The starting design was a nanobody (VHH) modelled against a universal stress protein from Desulfobacterales, with CDR3 lying along a target strand and CDR2 on the neighbouring helix.

Target sequence: MYKNILVPLDGSKRAESILPHVETLARSFKGKVIFFVAIEPVLMLEYNEIIGMSEFMEKNDYLKEKTAAYLDSLEKKFSQKGIEVRTLISHGSAVKAIVDAAERENADLVAMASHGRTGLSRTFYGSIAAGVLQRIDRPLLLIRSRGDE

Starting design: EVQLLESGGGEVQPGGSLRLSCAASGFTISSSAMSWYRQAPGKQREWVSTIYLNGDTNYAESVKGRFTISRDNAKNTLYLQMSSLRAEDTAVYYCAKKNYYGYTSRSPAKYDYWGQGTLVTVKP

Here is the predicted structure of the unmutated complex.
Amino acid sequence: MYKNILVPLDGSKRAESILPHVETLARSFKGKVIFFVAIEPVLMLEYNEIIGMSEFMEKNDYLKEKTAAYLDSLEKKFSQKGIEVRTLISHGSAVKAIVDAAERENADLVAMASHGRTGLSRTFYGSIAAGVLQRIDRPLLLIRSRGDE
Amino acid sequence: EVQLLESGGGEVQPGGSLRLSCAASGFTISSSAMSWYRQAPGKQREWVSTIYLNGDTNYAESVKGRFTISRDNAKNTLYLQMSSLRAEDTAVYYCAKKNYYGYTSRSPAKYDYWGQGTLVTVKP
Repeated sequence: MYKNILVPLDGSKRAESILPHVETLARSFKGKVIFFVAIEPVLMLEYNEIIGMSEFMEKNDYLKEKTAAYLDSLEKKFSQKGIEVRTLISHGSAVKAIVDAAERENADLVAMASHGRTGLSRTFYGSIAAGVLQRIDRPLLLIRSRGDE
Repeated sequence: EVQLLESGGGEVQPGGSLRLSCAASGFTISSSAMSWYRQAPGKQREWVSTIYLNGDTNYAESVKGRFTISRDNAKNTLYLQMSSLRAEDTAVYYCAKKNYYGYTSRSPAKYDYWGQGTLVTVKP
């Protein structure tokens, strides 16, 4: 149980609020952690349409490198704690990419953070987290990210 | 085409040293995290060391202080300098290139790229 933990992230502190929970679970169950980032293809297409192909290719390579470096830093930290880690980048809409990654990686837990809407409700899930909740067919650990509400 | 070719394995006495090499082709070695793994007979493959894009290194506790990972960008080659070798270090050693991307709409998911390995034997 909890041997394959998928952890969707986006580089934000709010998304990273899941990490202490993942560390505890992975150590307790001797589970593998899969850090996952989805890159939206629509942004890349619009960027290509605005700039020349040569400049687009340079910016695309830069974004890929920065995302890889982000994931490498997480892998290093968790590996130093004796936790088996994989990192994965995919492209597509975040909800679909998370659900598809969970299936392909045979995840037995998806662990992610969400955040409340400004000024409304502390129980409101973010749009990505809500979409995952509606579509996921396996255990989901969902924490509410506490920004300065 | 990504290819990785390990060399430098062999027999060595306890306390001895070896340097493993991994010649890379099809990519620039500094553009990806690179790792060494090992597999002893009848055991699961285990992680040994990683060198990251920014040059940071990380080691399994069992080899820390005895093994050093490095790369030579001009030769496009990864190294593992092993010292103070013990019988428990006997294994086939593999170098690996990290694959950051999984399944795309056009192709199945790909795992990390691996070499064929080089055998290190530490004699009693």

All structures and binding effects here are a prediction model's presumably reasonable guesses, not measurements. Numbering is sequential along each chain, not by an antibody scheme.

Binder Tyr100 and Gly102 formed backbone hydrogen bonds with target Ile89. On the helix, binder Lys98 made salt bridges to target Asp72 and Glu75, while binder Tyr52 and Asp56 met target Lys76. Each round altered the best design so far. Mutated residues are always the binder's, and their contact partners the target's.

Round 1 tested Asn58Lys + Tyr103Gln. Asn58 in CDR2 had grazed Lys76, Ser79 and Gln80, and Tyr103 in CDR3 had rested against Arg104. Predicted affinity fell sharply. No reliable pose emerged; a positive charge near Lys76 or the lost ring could have been responsible.

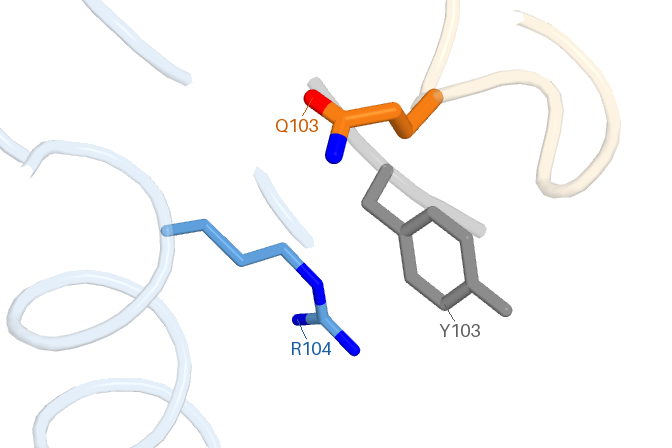
Tyr103Gln overlaid on the earlier pose near target Arg104, with the old side chain gray, the new one orange and the target blue. In every panel, a dashed line is a polar contact in that particular model; the text counts only contacts that most of the models share.

Round 2 combined Tyr101Phe + Tyr103Ser + Lys110Gly in CDR3. Tyr101 had contacted Lys64 and Ile89, Tyr103 had met Arg104, and Lys110 had no consistent partner. The variant was predicted to bind much more tightly and became the best design so far. In a shifted pose, Phe101 also reached His91, Ser103 hydrogen-bonded to Glu105, and Gly110 brushed Arg86. Binder Leu53 gained a backbone hydrogen bond to Asp72 and binder Thr104 packed against Glu105, although Lys98 lost its Asp72 bridge. The less polar ring may have suited the surface around Ile89, but no mutation could be credited alone.

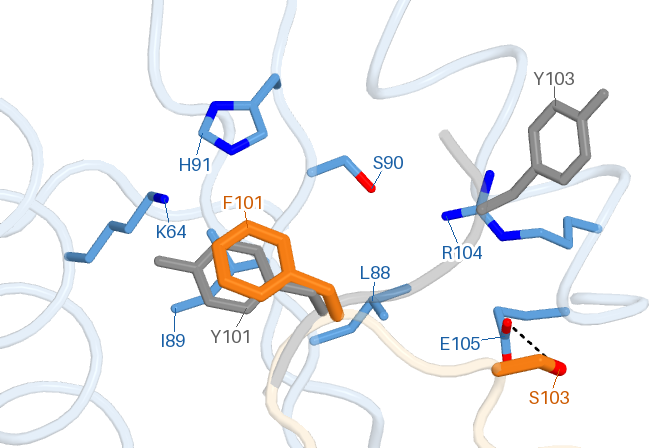
Tyr101Phe and Tyr103Ser with target Lys64, Ile89, His91, Arg104 and Glu105.

Round 3 introduced Asn58Ser + Lys98Asn + Gly102Met. Lys98 had bonded to Glu75 and Thr87, while Asn58 had skimmed Ser79 and Gln80, and Gly102 Leu88. This design came out far behind in the prediction. It lacked a dependable pose, perhaps because a salt bridge was removed or methionine crowded the strand.

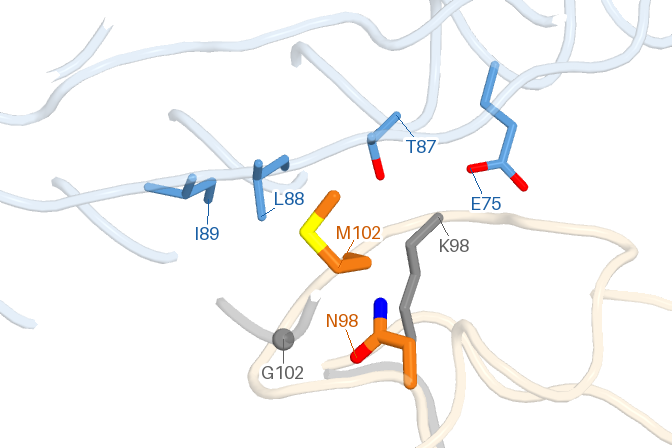
Gly102Met and Lys98Asn overlaid on the earlier pose, with target Glu75, Thr87 and Leu88.

In round 4, Tyr52Trp + Tyr100Met changed two aromatics. Tyr52 had lain against Asp72 and Lys76; Tyr100 had contacted Ala68, Asp72 and Ile89, hydrogen-bonding to the latter two. Much weaker binding was predicted, with no convincing placement. Methionine lacks tyrosine's ring and hydroxyl, and tryptophan may have been too large.

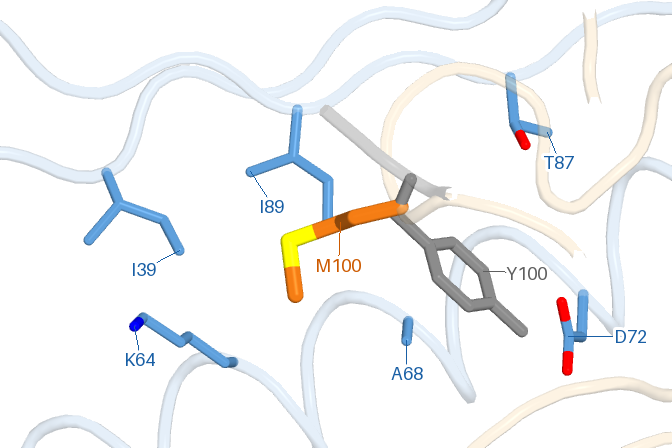
Tyr100Met overlaid on the earlier pose, with target Ala68, Asp72 and Ile89.

Round 5 made Leu53His + Ala109Glu. Leu53 in CDR2 had covered Ala68 and Ala69 alongside its Asp72 bond, and Ala109 in CDR3 had touched Arg86. The pair was predicted to be harmful. His53 kept only Ala69 and Glu109 scarcely reached Arg86, although binder Pro108 gained a backbone hydrogen bond there. Leucine probably suited the nonpolar alanines better.

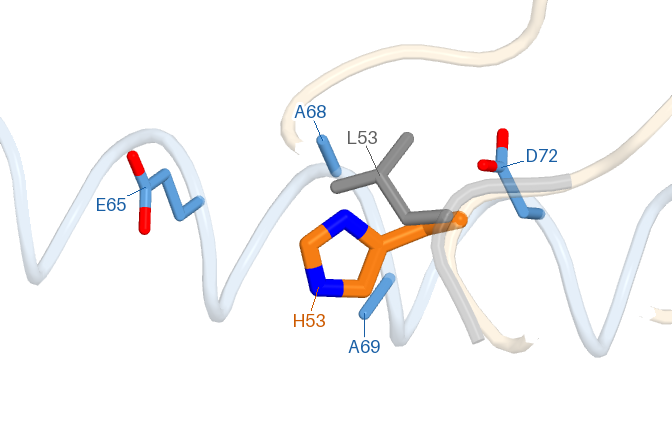
Leu53His with target Glu65, Ala68, Ala69 and Asp72.

Phe101Pro + Thr104Ser followed in round 6. Phe101 had sat against Lys64, Ile89 and His91; Thr104 had contacted Arg86 and hydrogen-bonded to Glu105. Predicted affinity dropped steeply, and the pose was uncertain. Proline may have distorted the loop beside the strand while also removing the aromatic ring.

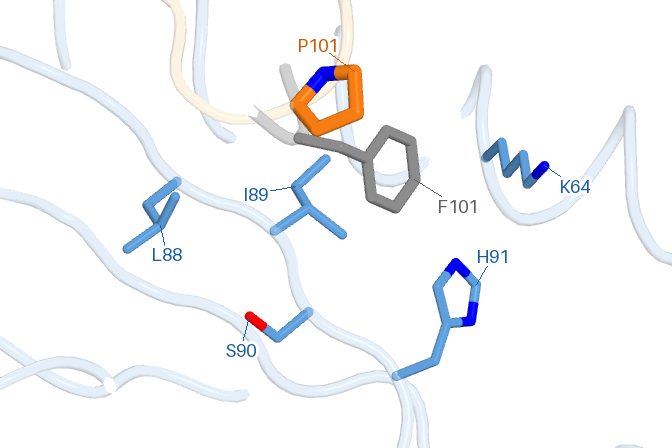
Phe101Pro with target Lys64, Ile89 and His91.

Round 7 paired Ala33His + Tyr52Leu. Ala33 in CDR1 had only skirted Asp72, whereas Tyr52 had leaned on Asp72 and Lys76. The prediction put this variant far behind. With no trustworthy pose, crowding by histidine and lost aromatic packing both remained possible causes.

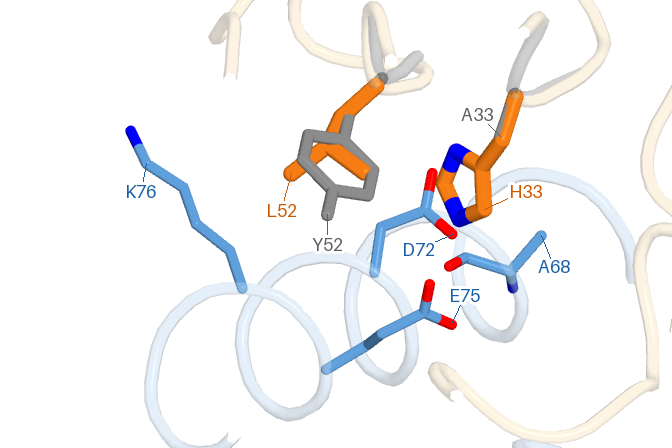
Tyr52Leu and Ala33His overlaid on the earlier pose, with target Asp72 and Lys76.

Round 8 applied Tyr52Trp + Asn58Ser + Tyr100Val, changing both tyrosines on Asp72 and the light contact with Ser79 and Gln80. The set was predicted to be very harmful and gave no clear pose. Valine presumably could not span helix and strand as Tyr100 had.

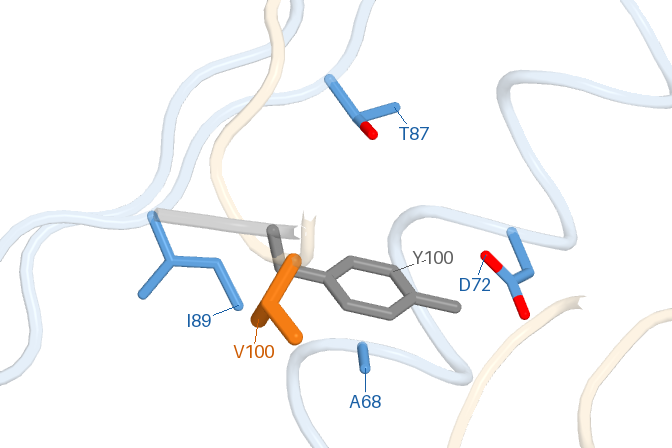
Tyr100Val overlaid on the earlier pose, with target Ala68, Asp72 and Ile89.

In round 9, Tyr52Asp + Asp56Glu + Lys98Ser replaced the ring on Asp72 and the salt-bridge partners of Lys76 and Glu75. Predicted binding weakened greatly. The nanobody could not be placed reliably, plausibly because its more negative surface faced acidic Asp72 and Glu75.

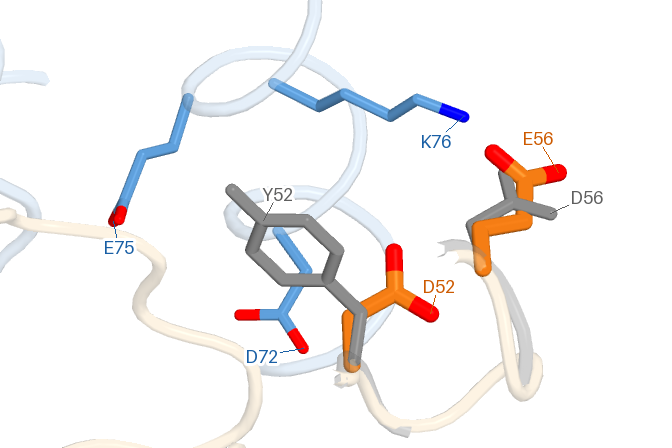
Tyr52Asp and Asp56Glu overlaid on the earlier pose, with target Asp72, Glu75 and Lys76.

Round 10 examined Leu53Trp + Ser103Asn, where leucine had covered Ala68 and Ala69 and serine had bonded to Glu105. A large fall in predicted affinity followed. Trp53 traded Ala69 for Glu65, Asn103 merely brushed Arg104 and Glu105, and binder Tyr52 gained contact with Glu75. Tryptophan's bulk or the weakened contact at position 103 may have mattered.

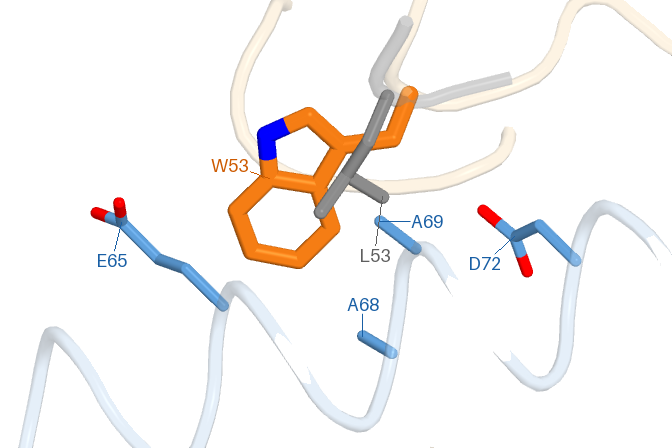
Leu53Trp with target Glu65, Ala68, Ala69 and Asp72.

Round 11 placed Asp56Phe + Thr57Ile in CDR2. Asp56 had formed a salt bridge with Lys76, which Thr57 had grazed. The variant was predicted to bind far more weakly. Phe56 still lay against Lys76, Ile57 stayed peripheral, and binder Tyr52 reached Glu75, leaving the lost charge pair as the likeliest cause.

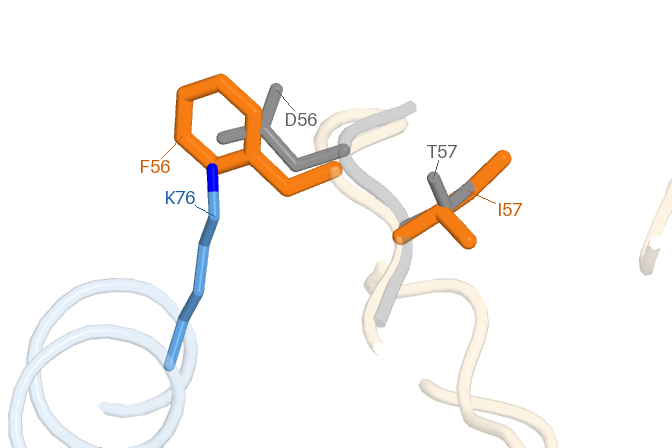
Asp56Phe and Thr57Ile with target Lys76.

Round 12 tried Thr57Asp + Phe101Asn + Ala109Tyr. Thr57 had lain near Lys76, Phe101 against Lys64, Ile89 and His91, and Ala109 against Arg86. The design came out behind in the prediction. All three new residues made only glancing contacts, and binder Thr104 stopped packing against Glu105, suggesting a looser CDR3 fit.

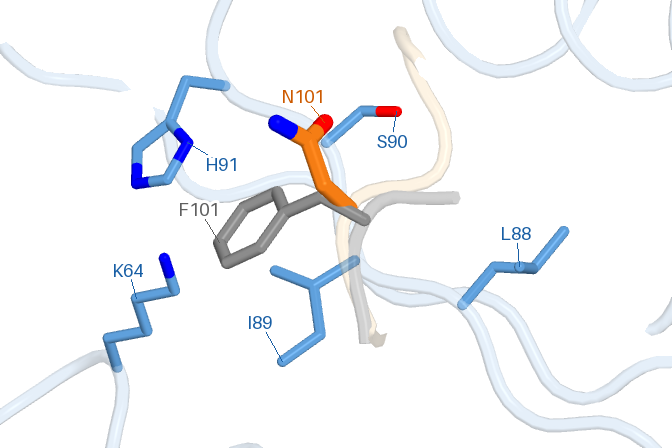
Phe101Asn with target Lys64, Ile89 and His91.

In round 13, Ala33Lys + Thr57Asp altered residues that had hardly met Asp72 and Lys76, respectively. The pair was predicted to be roughly neutral and was not kept. In a shifted pose, Lys33 bridged Asp72 and Glu75 and bonded to Thr87, and binder Tyr52 bonded to Glu75. However, the binder lost Lys98's Glu75 bridge, Leu53's Asp72 bond and Asp56's packing against Lys76, so gains and losses apparently cancelled.

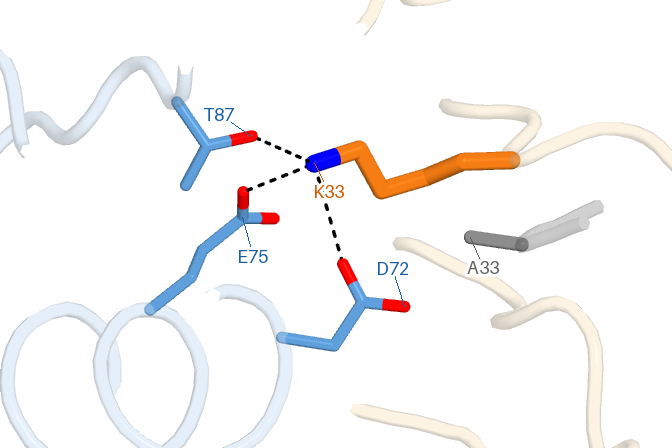
Ala33Lys with target Asp72, Glu75 and Thr87.

Round 14 brought Asn58Arg + Gly102His. Asn58 had lightly touched Ser79 and Gln80, and Gly102 Leu88. Predicted affinity fell a long way, and no credible pose was found. Glycine may have been needed for its small size, although arginine could also have interfered.

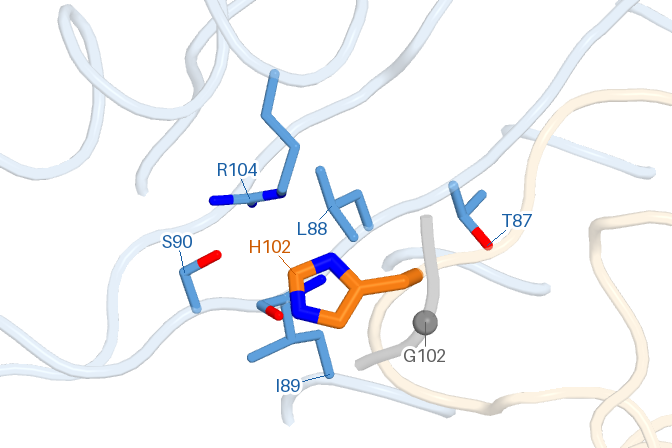
Gly102His overlaid on the earlier pose, with target Leu88, Ile89 and Arg104.

Round 15 used Tyr52Asp + Lys98Met + Phe101Thr, replacing the ring on Asp72 and Lys76, the partner of Glu75 and Thr87, and the ring on Lys64, Ile89 and His91. It finished far behind in the prediction. No pose was well supported, probably reflecting lost packing and poorer charge matching.

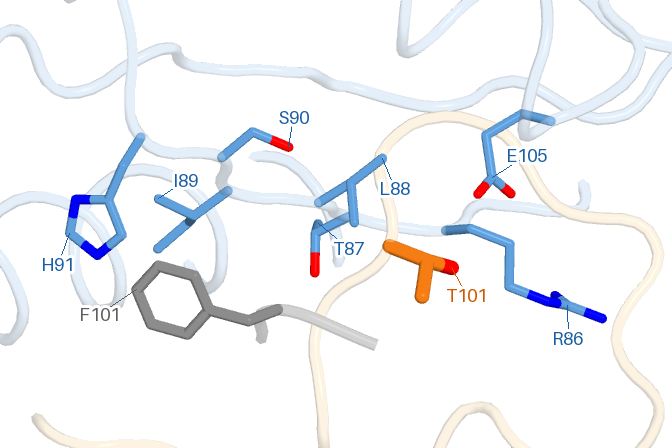
Phe101Thr overlaid on the earlier pose, with target Ile89, Ser90 and His91.

Round 16 assessed Lys98Arg + Phe101Tyr + Gly110Ser. Lys98 had engaged Glu75 and Thr87, Phe101 had covered the Ile89 patch, and Gly110 had brushed Arg86. Weaker binding was predicted. Arg98 added an Asp72 bridge but approached positively charged Arg86, Tyr101 kept the same partners, and Ser110 had no stable contact. Binder Tyr111 gained contacts with Arg86 and Glu105, while Leu53's Asp72 bond and Thr104's Glu105 packing disappeared. Repulsion may have contributed, but these mixed changes did not settle the cause.

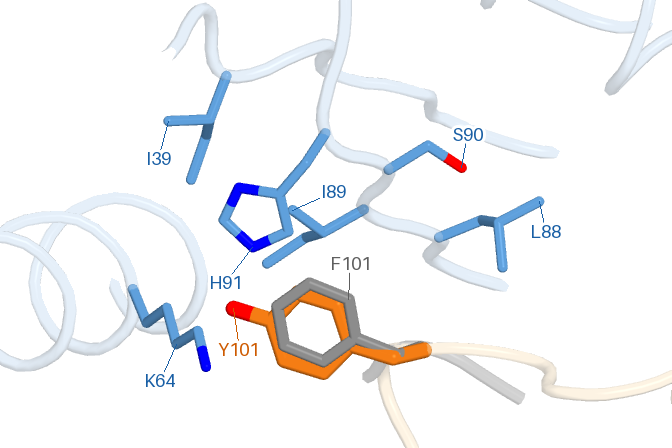
Phe101Tyr with target Lys64, Ile89 and His91.

Round 17 made Ser103Tyr + Ala109Ser, where serine had bonded to Glu105 and alanine had rested on Arg86. Predicted affinity rose, and both mutations were kept. Tyr103 packed against Leu88, Ala101, Arg104 and Glu105, while Ser109 only grazed Arg86. Elsewhere in the binder, Lys98 regained its Asp72 bridge, Thr104 hydrogen-bonded to Lys32, and Ser105 to the Arg104 backbone, although Leu53 lost its Asp72 bond. The ring's broad contact probably helped, but its effect was not isolated.

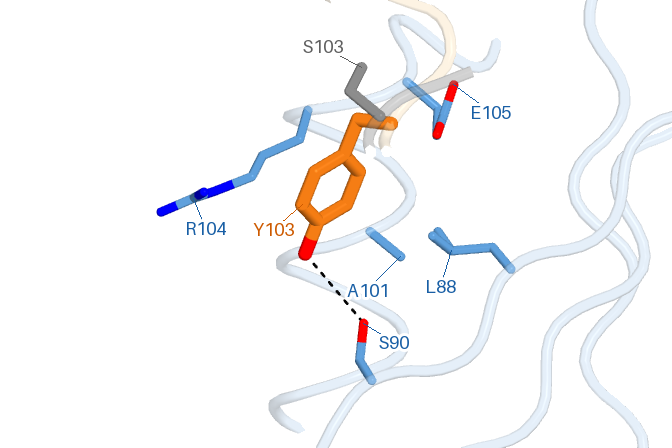
Ser103Tyr with target Leu88, Ala101, Arg104 and Glu105.

The best design overall therefore carried Tyr101Phe + Ala109Ser + Lys110Gly, with position 103 back at its original tyrosine. It was predicted to bind much more tightly than the start, with moderate confidence in the modelled interface.

Final design: EVQLLESGGGEVQPGGSLRLSCAASGFTISSSAMSWYRQAPGKQREWVSTIYLNGDTNYAESVKGRFTISRDNAKNTLYLQMSSLRAEDTAVYYCAKKNYFGYTSRSPSGYDYWGQGTLVTVKP

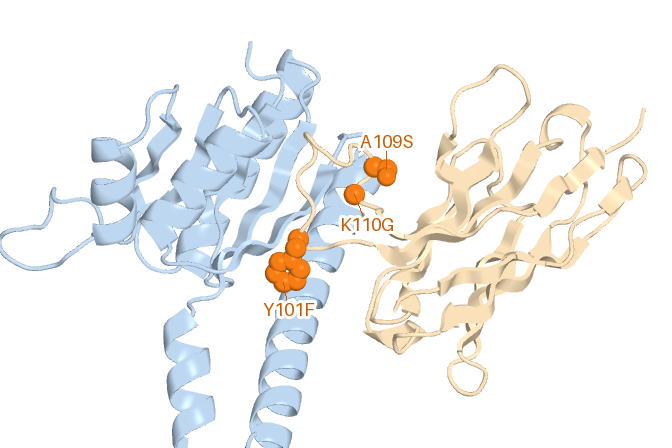
The final complex, with the target pale blue, the binder pale orange and side chains differing from the start as orange spheres.

Because mutations always came in groups, preferences at single positions remained inferences. Along the target strand, the predictions favored an aromatic CDR3: Tyr100 linking target Ile89 and Asp72, Phe101 over target Lys64, Ile89 and His91, and Tyr103 against target Leu88 and Arg104. They also favored a small Gly102 between these rings and Thr104 bonding to target Glu105. On the helix, they favored matched charges, with binder Lys98 facing Asp72 and Glu75 and binder Asp56 facing Lys76, supported by aromatic Tyr52 and nonpolar Leu53. A second lysine at the acidic patch brought no evident gain. The predictions disfavored variants that removed those charges, lost the rings at binder positions 52, 100 or 101, or added bulk at 53 or 102.